The target was a probable Brix domain-containing ribosomal biogenesis protein from Methanobrevibacter, or possibly one domain of it. Its site combined a helix bearing exposed leucines with neighbouring loops rich in polar and charged side chains.

Target sequence: MLISTSRKPSQKTRKFCKNLAHATGFTSVNRGKMNMRELLLKALEVDEYNLAIVNEIKGNPSRISFYSNKGEILLTLLIGATIENEKMNIAPSQLKIVSEVDELNVLGEIFDFDLVDKAEDNYILISKSDDSPARIYFINKFGDRLNFQINVKKIIEVSND

Starting design, an 89-residue minibinder: NLEEIERELRELKALRKKAIRIFAEQLQKAKAKFLRKMAEGSGEEKAEIVRRYQKKVRTIMEEFAVIQMLIEEKRQRLERERARARRRQ

On the binder's first helix, Leu15 rested against target Leu41, Leu44 and Glu45, while Ile22, Phe23 and Gln26 gathered around target Tyr49. Binder Lys18 and Lys29 formed salt bridges with target Asp47 and Asp112, respectively. On the second helix, Ile67 and Leu70 covered the target's leucines, Glu63 lay against its loops, and Glu62 and Glu73 paired with target Lys70 and Arg37.

All structures and binding outcomes here were computed, not measured. Each candidate was made from the current lead, the best design up to that point, and compared with it.

## Candidate 1: A14K/I71M/A83E

Basically, A14K/I71M/A83E left predicted binding about where it was. Binder positions 14 and 83 had no lasting contact with the target before or after, and Met71 only grazed target Leu41, as Ile71 had. All three swaps lay outside the interface or at its rim, which probably explained the tolerance. The starting design remained the current lead.

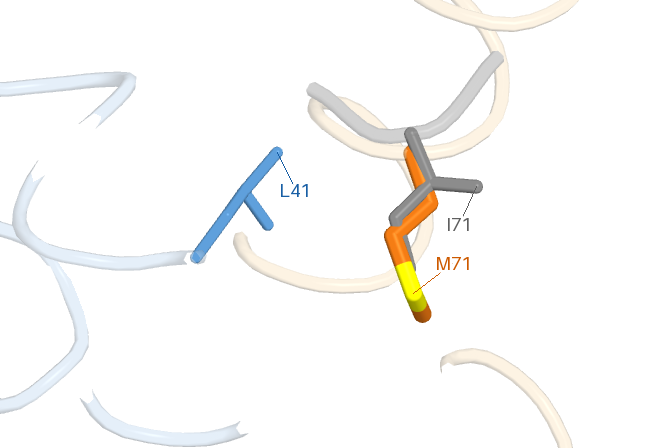
The I71M swap beside target Leu41, with the old side chain gray, the new one orange and the target residue blue. Only one of the repeated predictions is pictured each time, with dashes for its possible hydrogen bonds; a bond that most other predictions lack is treated as absent in the text.

## Candidate 2: E63S

When E63S went into the binder, predicted affinity fell. Glu63, on the second helix, had hydrogen-bonded to target Tyr49 and leaned against Tyr49, Asn69 and Lys70. Serine kept only the packing with Asn69, and binder Ile22 also lost touch with Tyr49. The small side chain seemed too short to span these loops, and it was not kept.

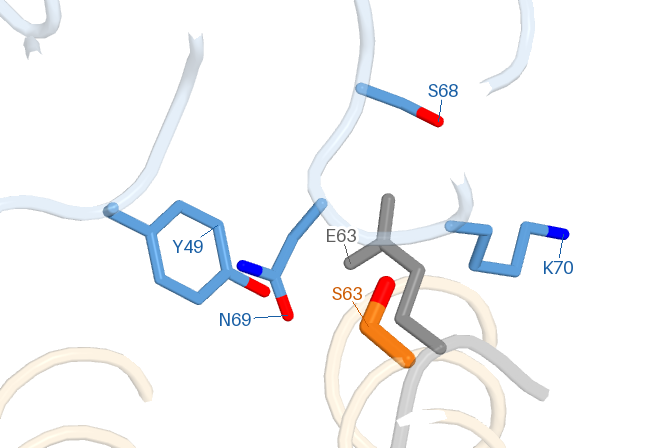
E63S with target Tyr49, Ser68, Asn69 and Lys70.

## Candidate 3: L15Q/K18W/I22V

L15Q/K18W/I22V was predicted to weaken binding greatly and was dropped. The variant could not be placed reliably on the target, so only the old contacts offered clues. On the binder's first helix, Leu15 had covered target Leu41 and Leu44, Lys18 had bonded to Asp47 and the Glu45 backbone, and Ile22 had touched Leu44 and Tyr49. Added polarity, lost charge and shorter reach were all plausible costs, but they could not be separated.

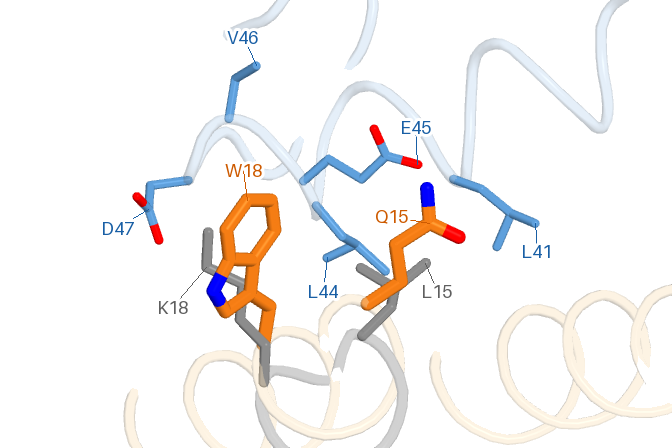
K18W and L15Q, laid onto the earlier design's pose, with target Leu41, Leu44, Glu45 and Asp47.

## Candidate 4: E44A

E44A moved modelled binding in neither direction to speak of. Neither glutamate nor alanine at this second-helix position engaged the target steadily, so removing the charge broke no interaction across the interface. The current lead stood.

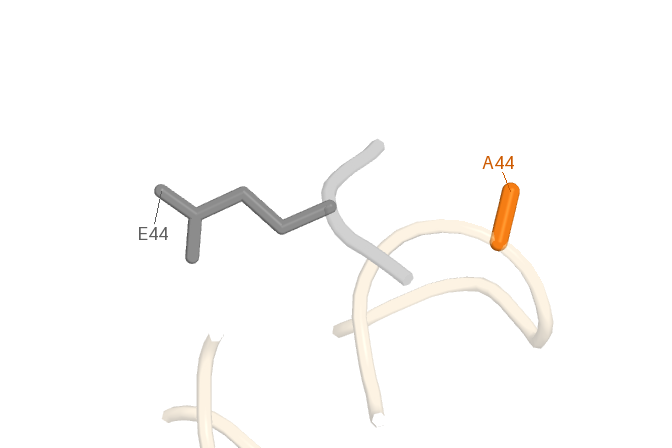
E44A, with the old binder laid onto the new pose and no target residue near enough to draw.

## Candidate 5: E63Y

With E63Y in the binder, computed affinity fell sharply. In place of glutamate's hydrogen bond to target Tyr49, the tyrosine bonded to the backbone of Glu48 and Asn50 and pressed against Leu40, Ala43, Leu44 and Asn69. The binder shifted, however: its Leu15 left target Leu44 and Glu45, and its Lys18 lost the salt bridge to Asp47. The bulky ring apparently won local contacts at the first helix's expense, and the swap was discarded.

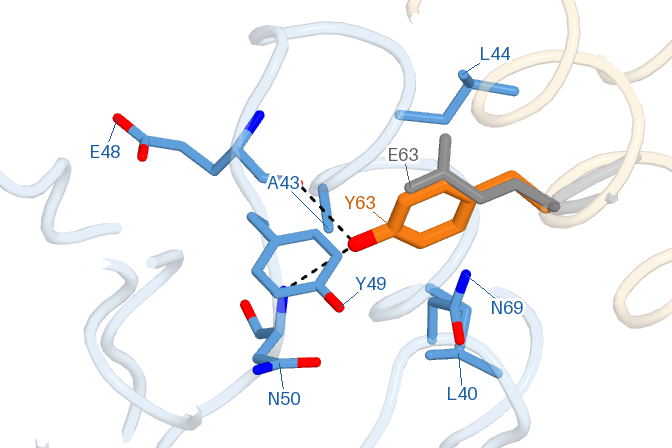
E63Y, with the old binder laid onto the new pose, among target Leu40, Ala43, Leu44, Glu48, Asn50 and Asn69.

## Candidate 6: E62V

The calculations predicted much weaker binding for E62V, which was set aside. Binder Glu62 had formed a salt bridge with target Lys70, whereas the short, uncharged valine merely brushed it. Binder Leu15, Phe23 and Ile67 each lost some packing too, although Ala19 gained contact with target Leu44. The charge pair may have helped seat the whole second helix.

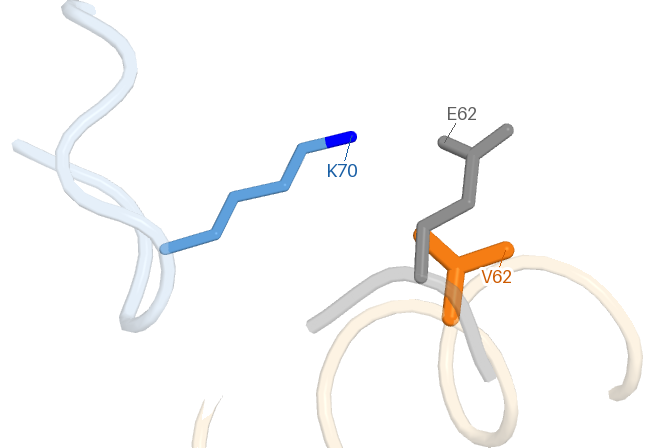
E62V beside target Lys70.

## Candidate 7: E63K

E63K pushed predicted binding steeply downward and was not retained. No dependable bound arrangement emerged, leaving the lysine's contacts unknown. Because binder Glu63 had lain against target Lys70, repulsion between like charges was a reasonable inference.

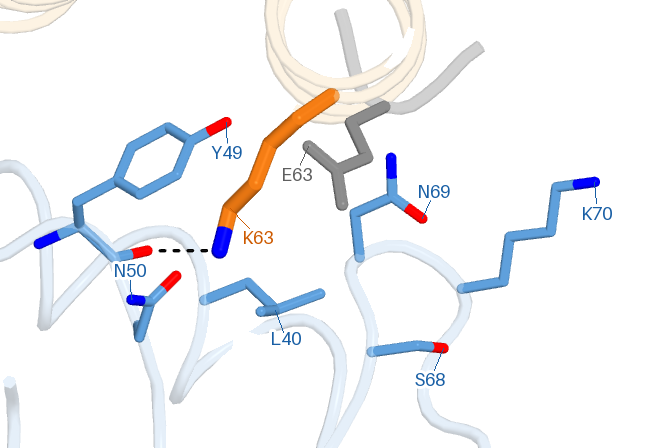
E63K with target Leu40, Tyr49, Asn50, Ser68, Asn69 and Lys70.

## Candidate 8: E63N

Once E63N was introduced, modelled affinity dropped a long way. Glutamate had reached target Tyr49, Asn69 and Lys70, but asparagine confined its hydrogen bonding and packing to Asn69. Binder Phe23 lost Tyr49 and Asn69, and new salt bridges to target Asp112 and Asp114 did not compensate. Both the length and the charge of Glu63 appeared useful, though the contacts did not clearly explain why asparagine fared worse than serine. The starting design was still the current lead.

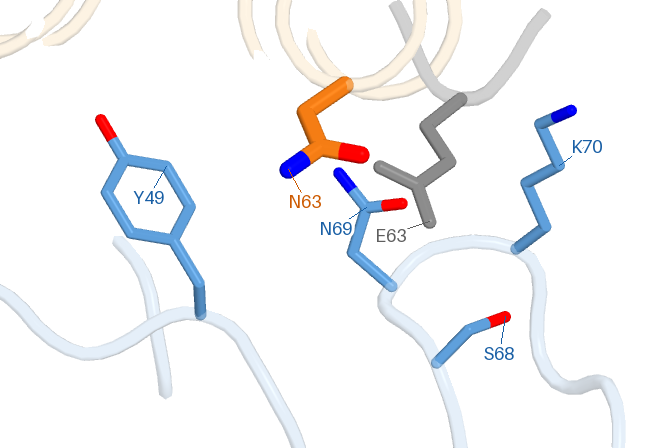
E63N with target Tyr49, Ser68, Asn69 and Lys70.

## Candidate 9: Q26W

Q26W was predicted to strengthen binding. Gln26, on the binder's first helix, had touched target Tyr49, and tryptophan lay against both Tyr49 and Asn69. Binder Lys56 gained a hydrogen bond to Tyr49 and Glu63 gained one to Asn69, while Ile22 and Phe23 gave up their contacts with Tyr49, and Phe23 also left Asn69. The broad indole ring probably offered the target tyrosine a better packing surface than a flexible amide did. This candidate became the current lead.

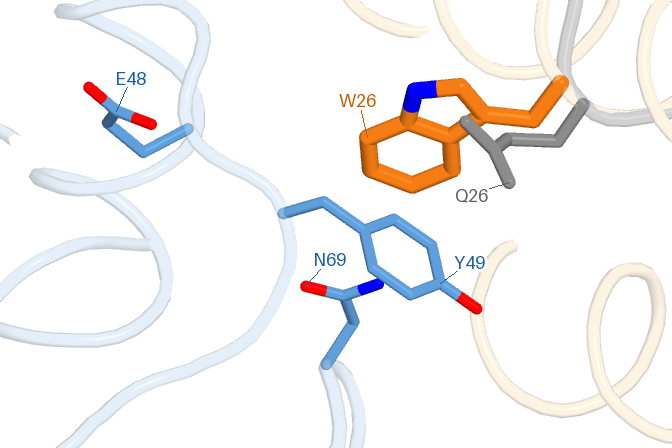
Q26W with target Glu48, Tyr49 and Asn69.

## Candidate 10: S42G/R52L/I60L

Added on top of Trp26, S42G/R52L/I60L pushed computed binding upward. Binder position 42, in a loop, and position 52, on the second helix, made no persistent target contact in either form. Leu60 just skimmed target Tyr49, where Ile60 had had no steady partner.

Elsewhere, binder Lys29 gained a hydrogen bond to the backbone of target Asp112 and Lys33 a salt bridge to Asp114, while Glu63 lost its bond to Tyr49 and Ile67 left Leu41. Glycine can ease a turn and leucine suits a helix, so the swaps may have adjusted how the helices sat, but none could be credited alone. All three were carried forward in the current lead.

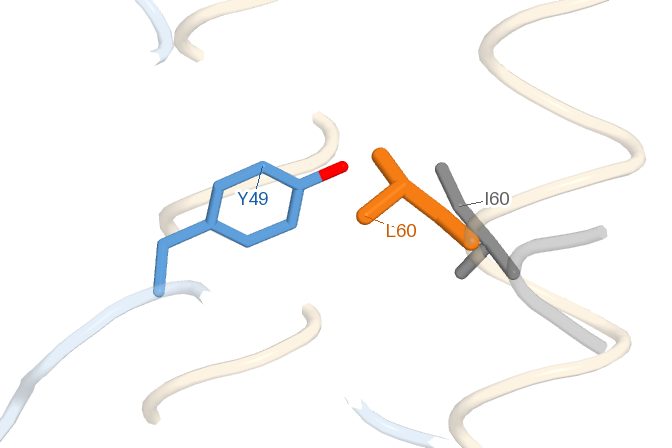
I60L beside target Tyr49.

## Candidate 11: E63S/L70F/A83E

Putting E63S/L70F/A83E into the binder lowered its expected affinity. Glu63 had hydrogen-bonded to target Asn69 and rested against Asn69 and Lys70, whereas serine made only glancing contacts. Binder Phe70 kept leucine's contact with target Arg37 but lost Leu40, and position 83 stayed out of the interface. Binder Lys29 and Lys56 also lost hydrogen bonds. The serine's earlier showing made it a suspect, but the phenylalanine's share was unknown. None of these swaps was kept.

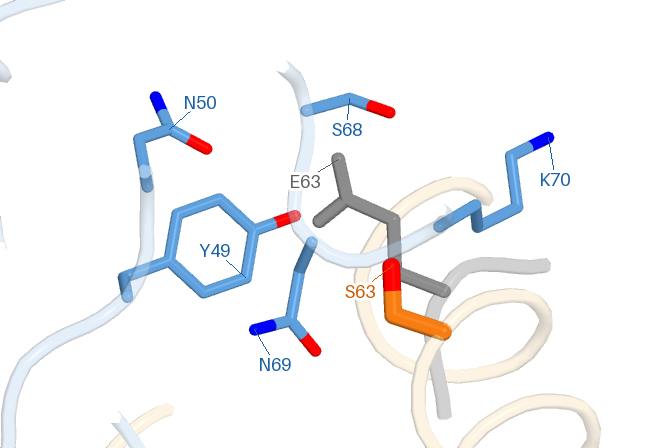
E63S with target Tyr49, Asn50, Ser68, Asn69 and Lys70.

## Candidate 12: E63S

E63S alone, now on the current lead, was predicted to weaken binding. Serine preserved the hydrogen bond and packing with target Asn69 but no longer reached Lys70, and binder Lys29 lost its bond to the backbone of target Asp112. Extra packing by binder Leu60 and Ile67 did not make up the difference. Holding Asn69 was apparently not enough, and Glu63 stayed.

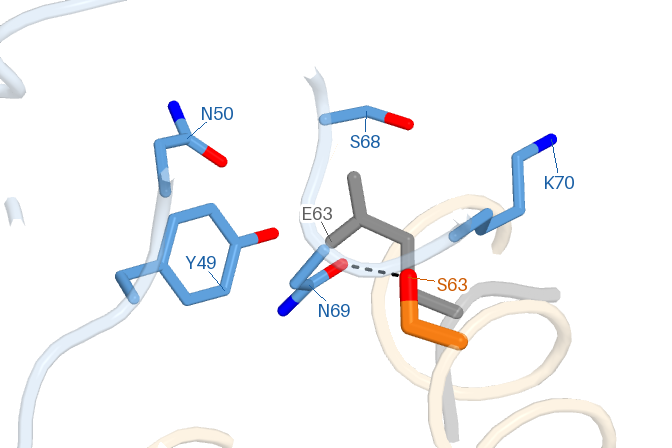
E63S among target Tyr49, Asn50, Ser68, Asn69 and Lys70.

## Candidate 13: T59S

Basically, T59S took predicted binding nowhere. The swap removed a methyl group from the binder's second helix, at a position where neither residue held on to the target. The current lead kept its threonine.

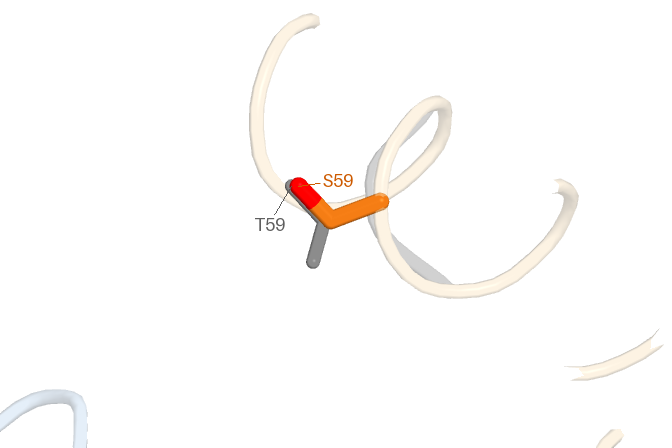
T59S, with no target residue close enough to draw.

## Candidate 14: K13A

When K13A went into the binder, modelled affinity held roughly level. Unlike Lys18 on the same helix, Lys13 had no regular partner on the target, and alanine found none either. A lysine's value seemed to depend on having an acidic partner within reach. The swap was not adopted.

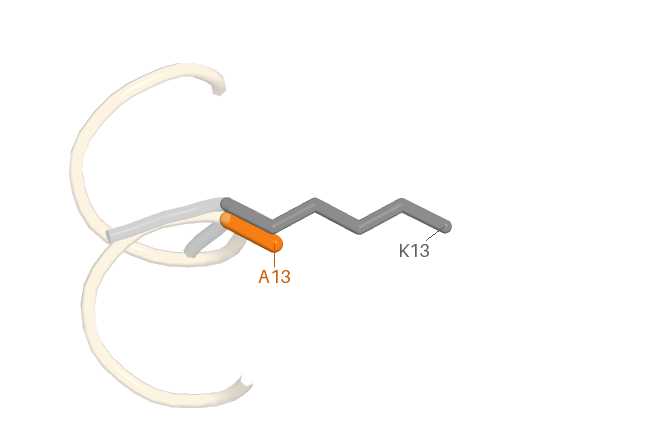
K13A, with no target residue near enough to be shown.

## Candidate 15: L15V/K18Q/E62L

L15V/K18Q/E62L was predicted to weaken binding severely and was discarded. Its placement on the target was too uncertain to assign new contacts. Valine shortened the binder side chain that had covered target Leu41, Leu44 and Glu45, while the other swaps removed the charges paired with target Asp47 and Lys70. The result agreed with candidates 3 and 6, without showing how much each swap cost.

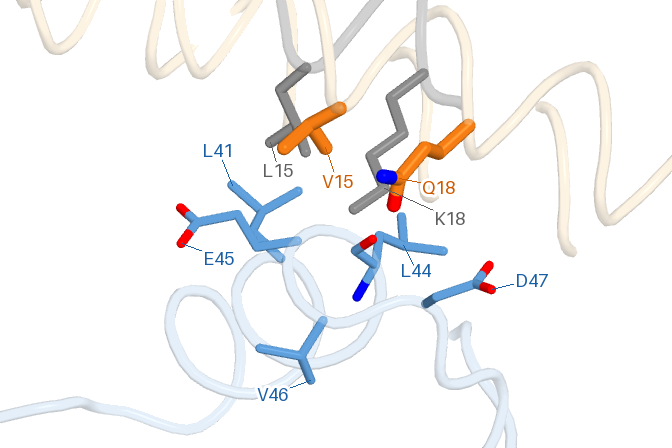
L15V and K18Q with target Leu41, Leu44, Glu45, Val46 and Asp47.

## Candidate 16: E25Q

E25Q left computed binding essentially in place. Although it neighboured Trp26 on the binder's first helix, position 25 made no sustained target contact as either acid or amide. Successive helical side chains point about 100 degrees apart, which likely accounted for the contrast. The current lead was unchanged.

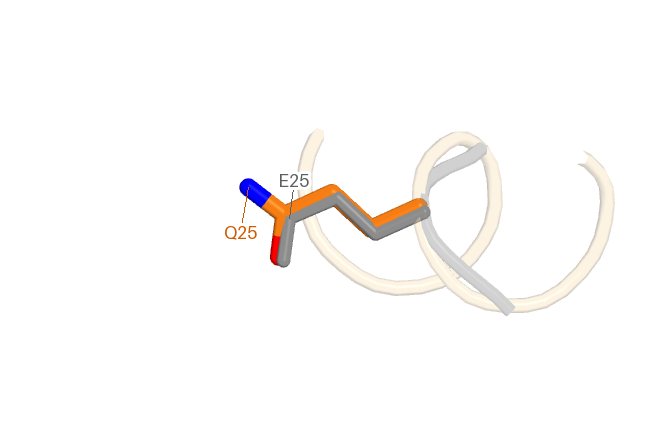
E25Q, with no target residue lying close enough to draw.

## Candidate 17: A14E/W26R/A65P

With A14E/W26R/A65P in the binder, predicted affinity declined. In the current lead, Trp26 had rested against target Glu48 and Tyr49. Arginine kept Tyr49 and formed a salt bridge with Asp112, but binder Lys56 and Glu63 lost their hydrogen bonds to target Tyr49 and Asn69. Positions 14 and 65 stayed clear of the target, though proline can kink a helix from any face. Either the missing ring or a distorted second helix could have contributed, and the swaps were dropped.

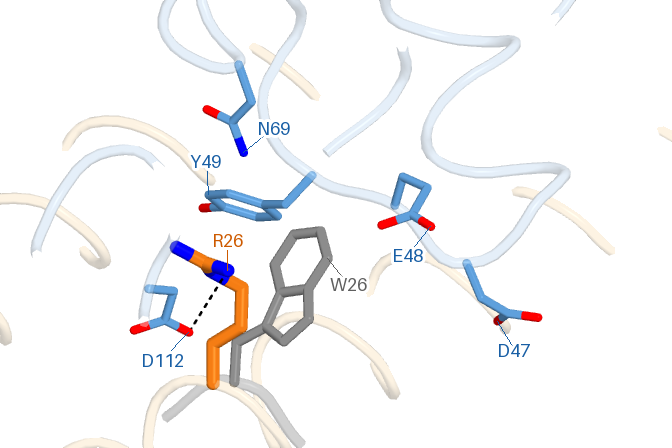
W26R with target Asp47, Glu48, Tyr49, Asn69 and Asp112.

The best design overall was candidate 10, which carried Q26W/S42G/R52L/I60L. It was predicted to bind far better than the starting design, and its interface was modelled with confidence.

Final sequence: NLEEIERELRELKALRKKAIRIFAEWLQKAKAKFLRKMAEGGGEEKAEIVRLYQKKVRTLMEEFAVIQMLIEEKRQRLERERARARRRQ

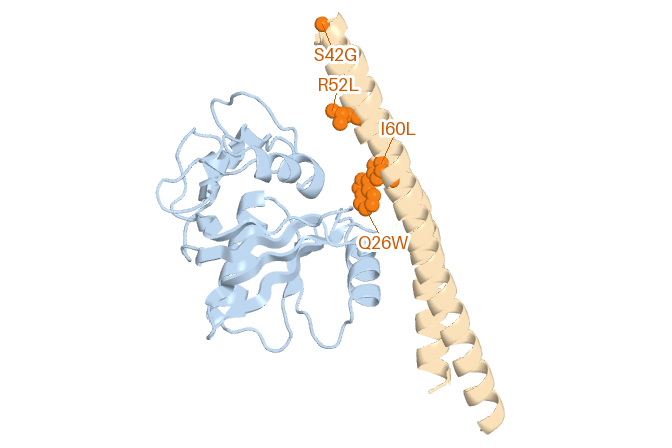
The whole final complex, with the target pale blue, the binder pale orange and side chains that differ from the start as orange spheres.

Against this target, the predictions favored nonpolar packing bordered by matched charges. Binder Leu15, Ala19, Ile22 and Phe23 surrounded target Leu44, and Leu70 covered Leu40 and Arg37. A large aromatic residue, tryptophan, was preferred at binder position 26, beside target Tyr49. Positive binder side chains met the acidic loops: Lys18 at Asp47, Lys29 and Lys56 at Asp112, and Lys33 and Arg36 at Asp114. Binder Glu62 and Glu73 answered target Lys70 and Arg37. Many of these roles rested on the modelled structure alone, while single swaps directly supported Trp26, Glu62 and Glu63, whose long acidic side chain lay along target Asn69 and Lys70.

The predictions disfavored serine, asparagine, tyrosine or lysine at binder position 63, a nonpolar replacement for Glu62, and combinations that disturbed Leu15 and Lys18 together. They also went against trading away Trp26 while adding a helical proline. Single swaps away from the interface, at binder positions 13, 25, 44 and 59, were tolerated but brought no predicted gain.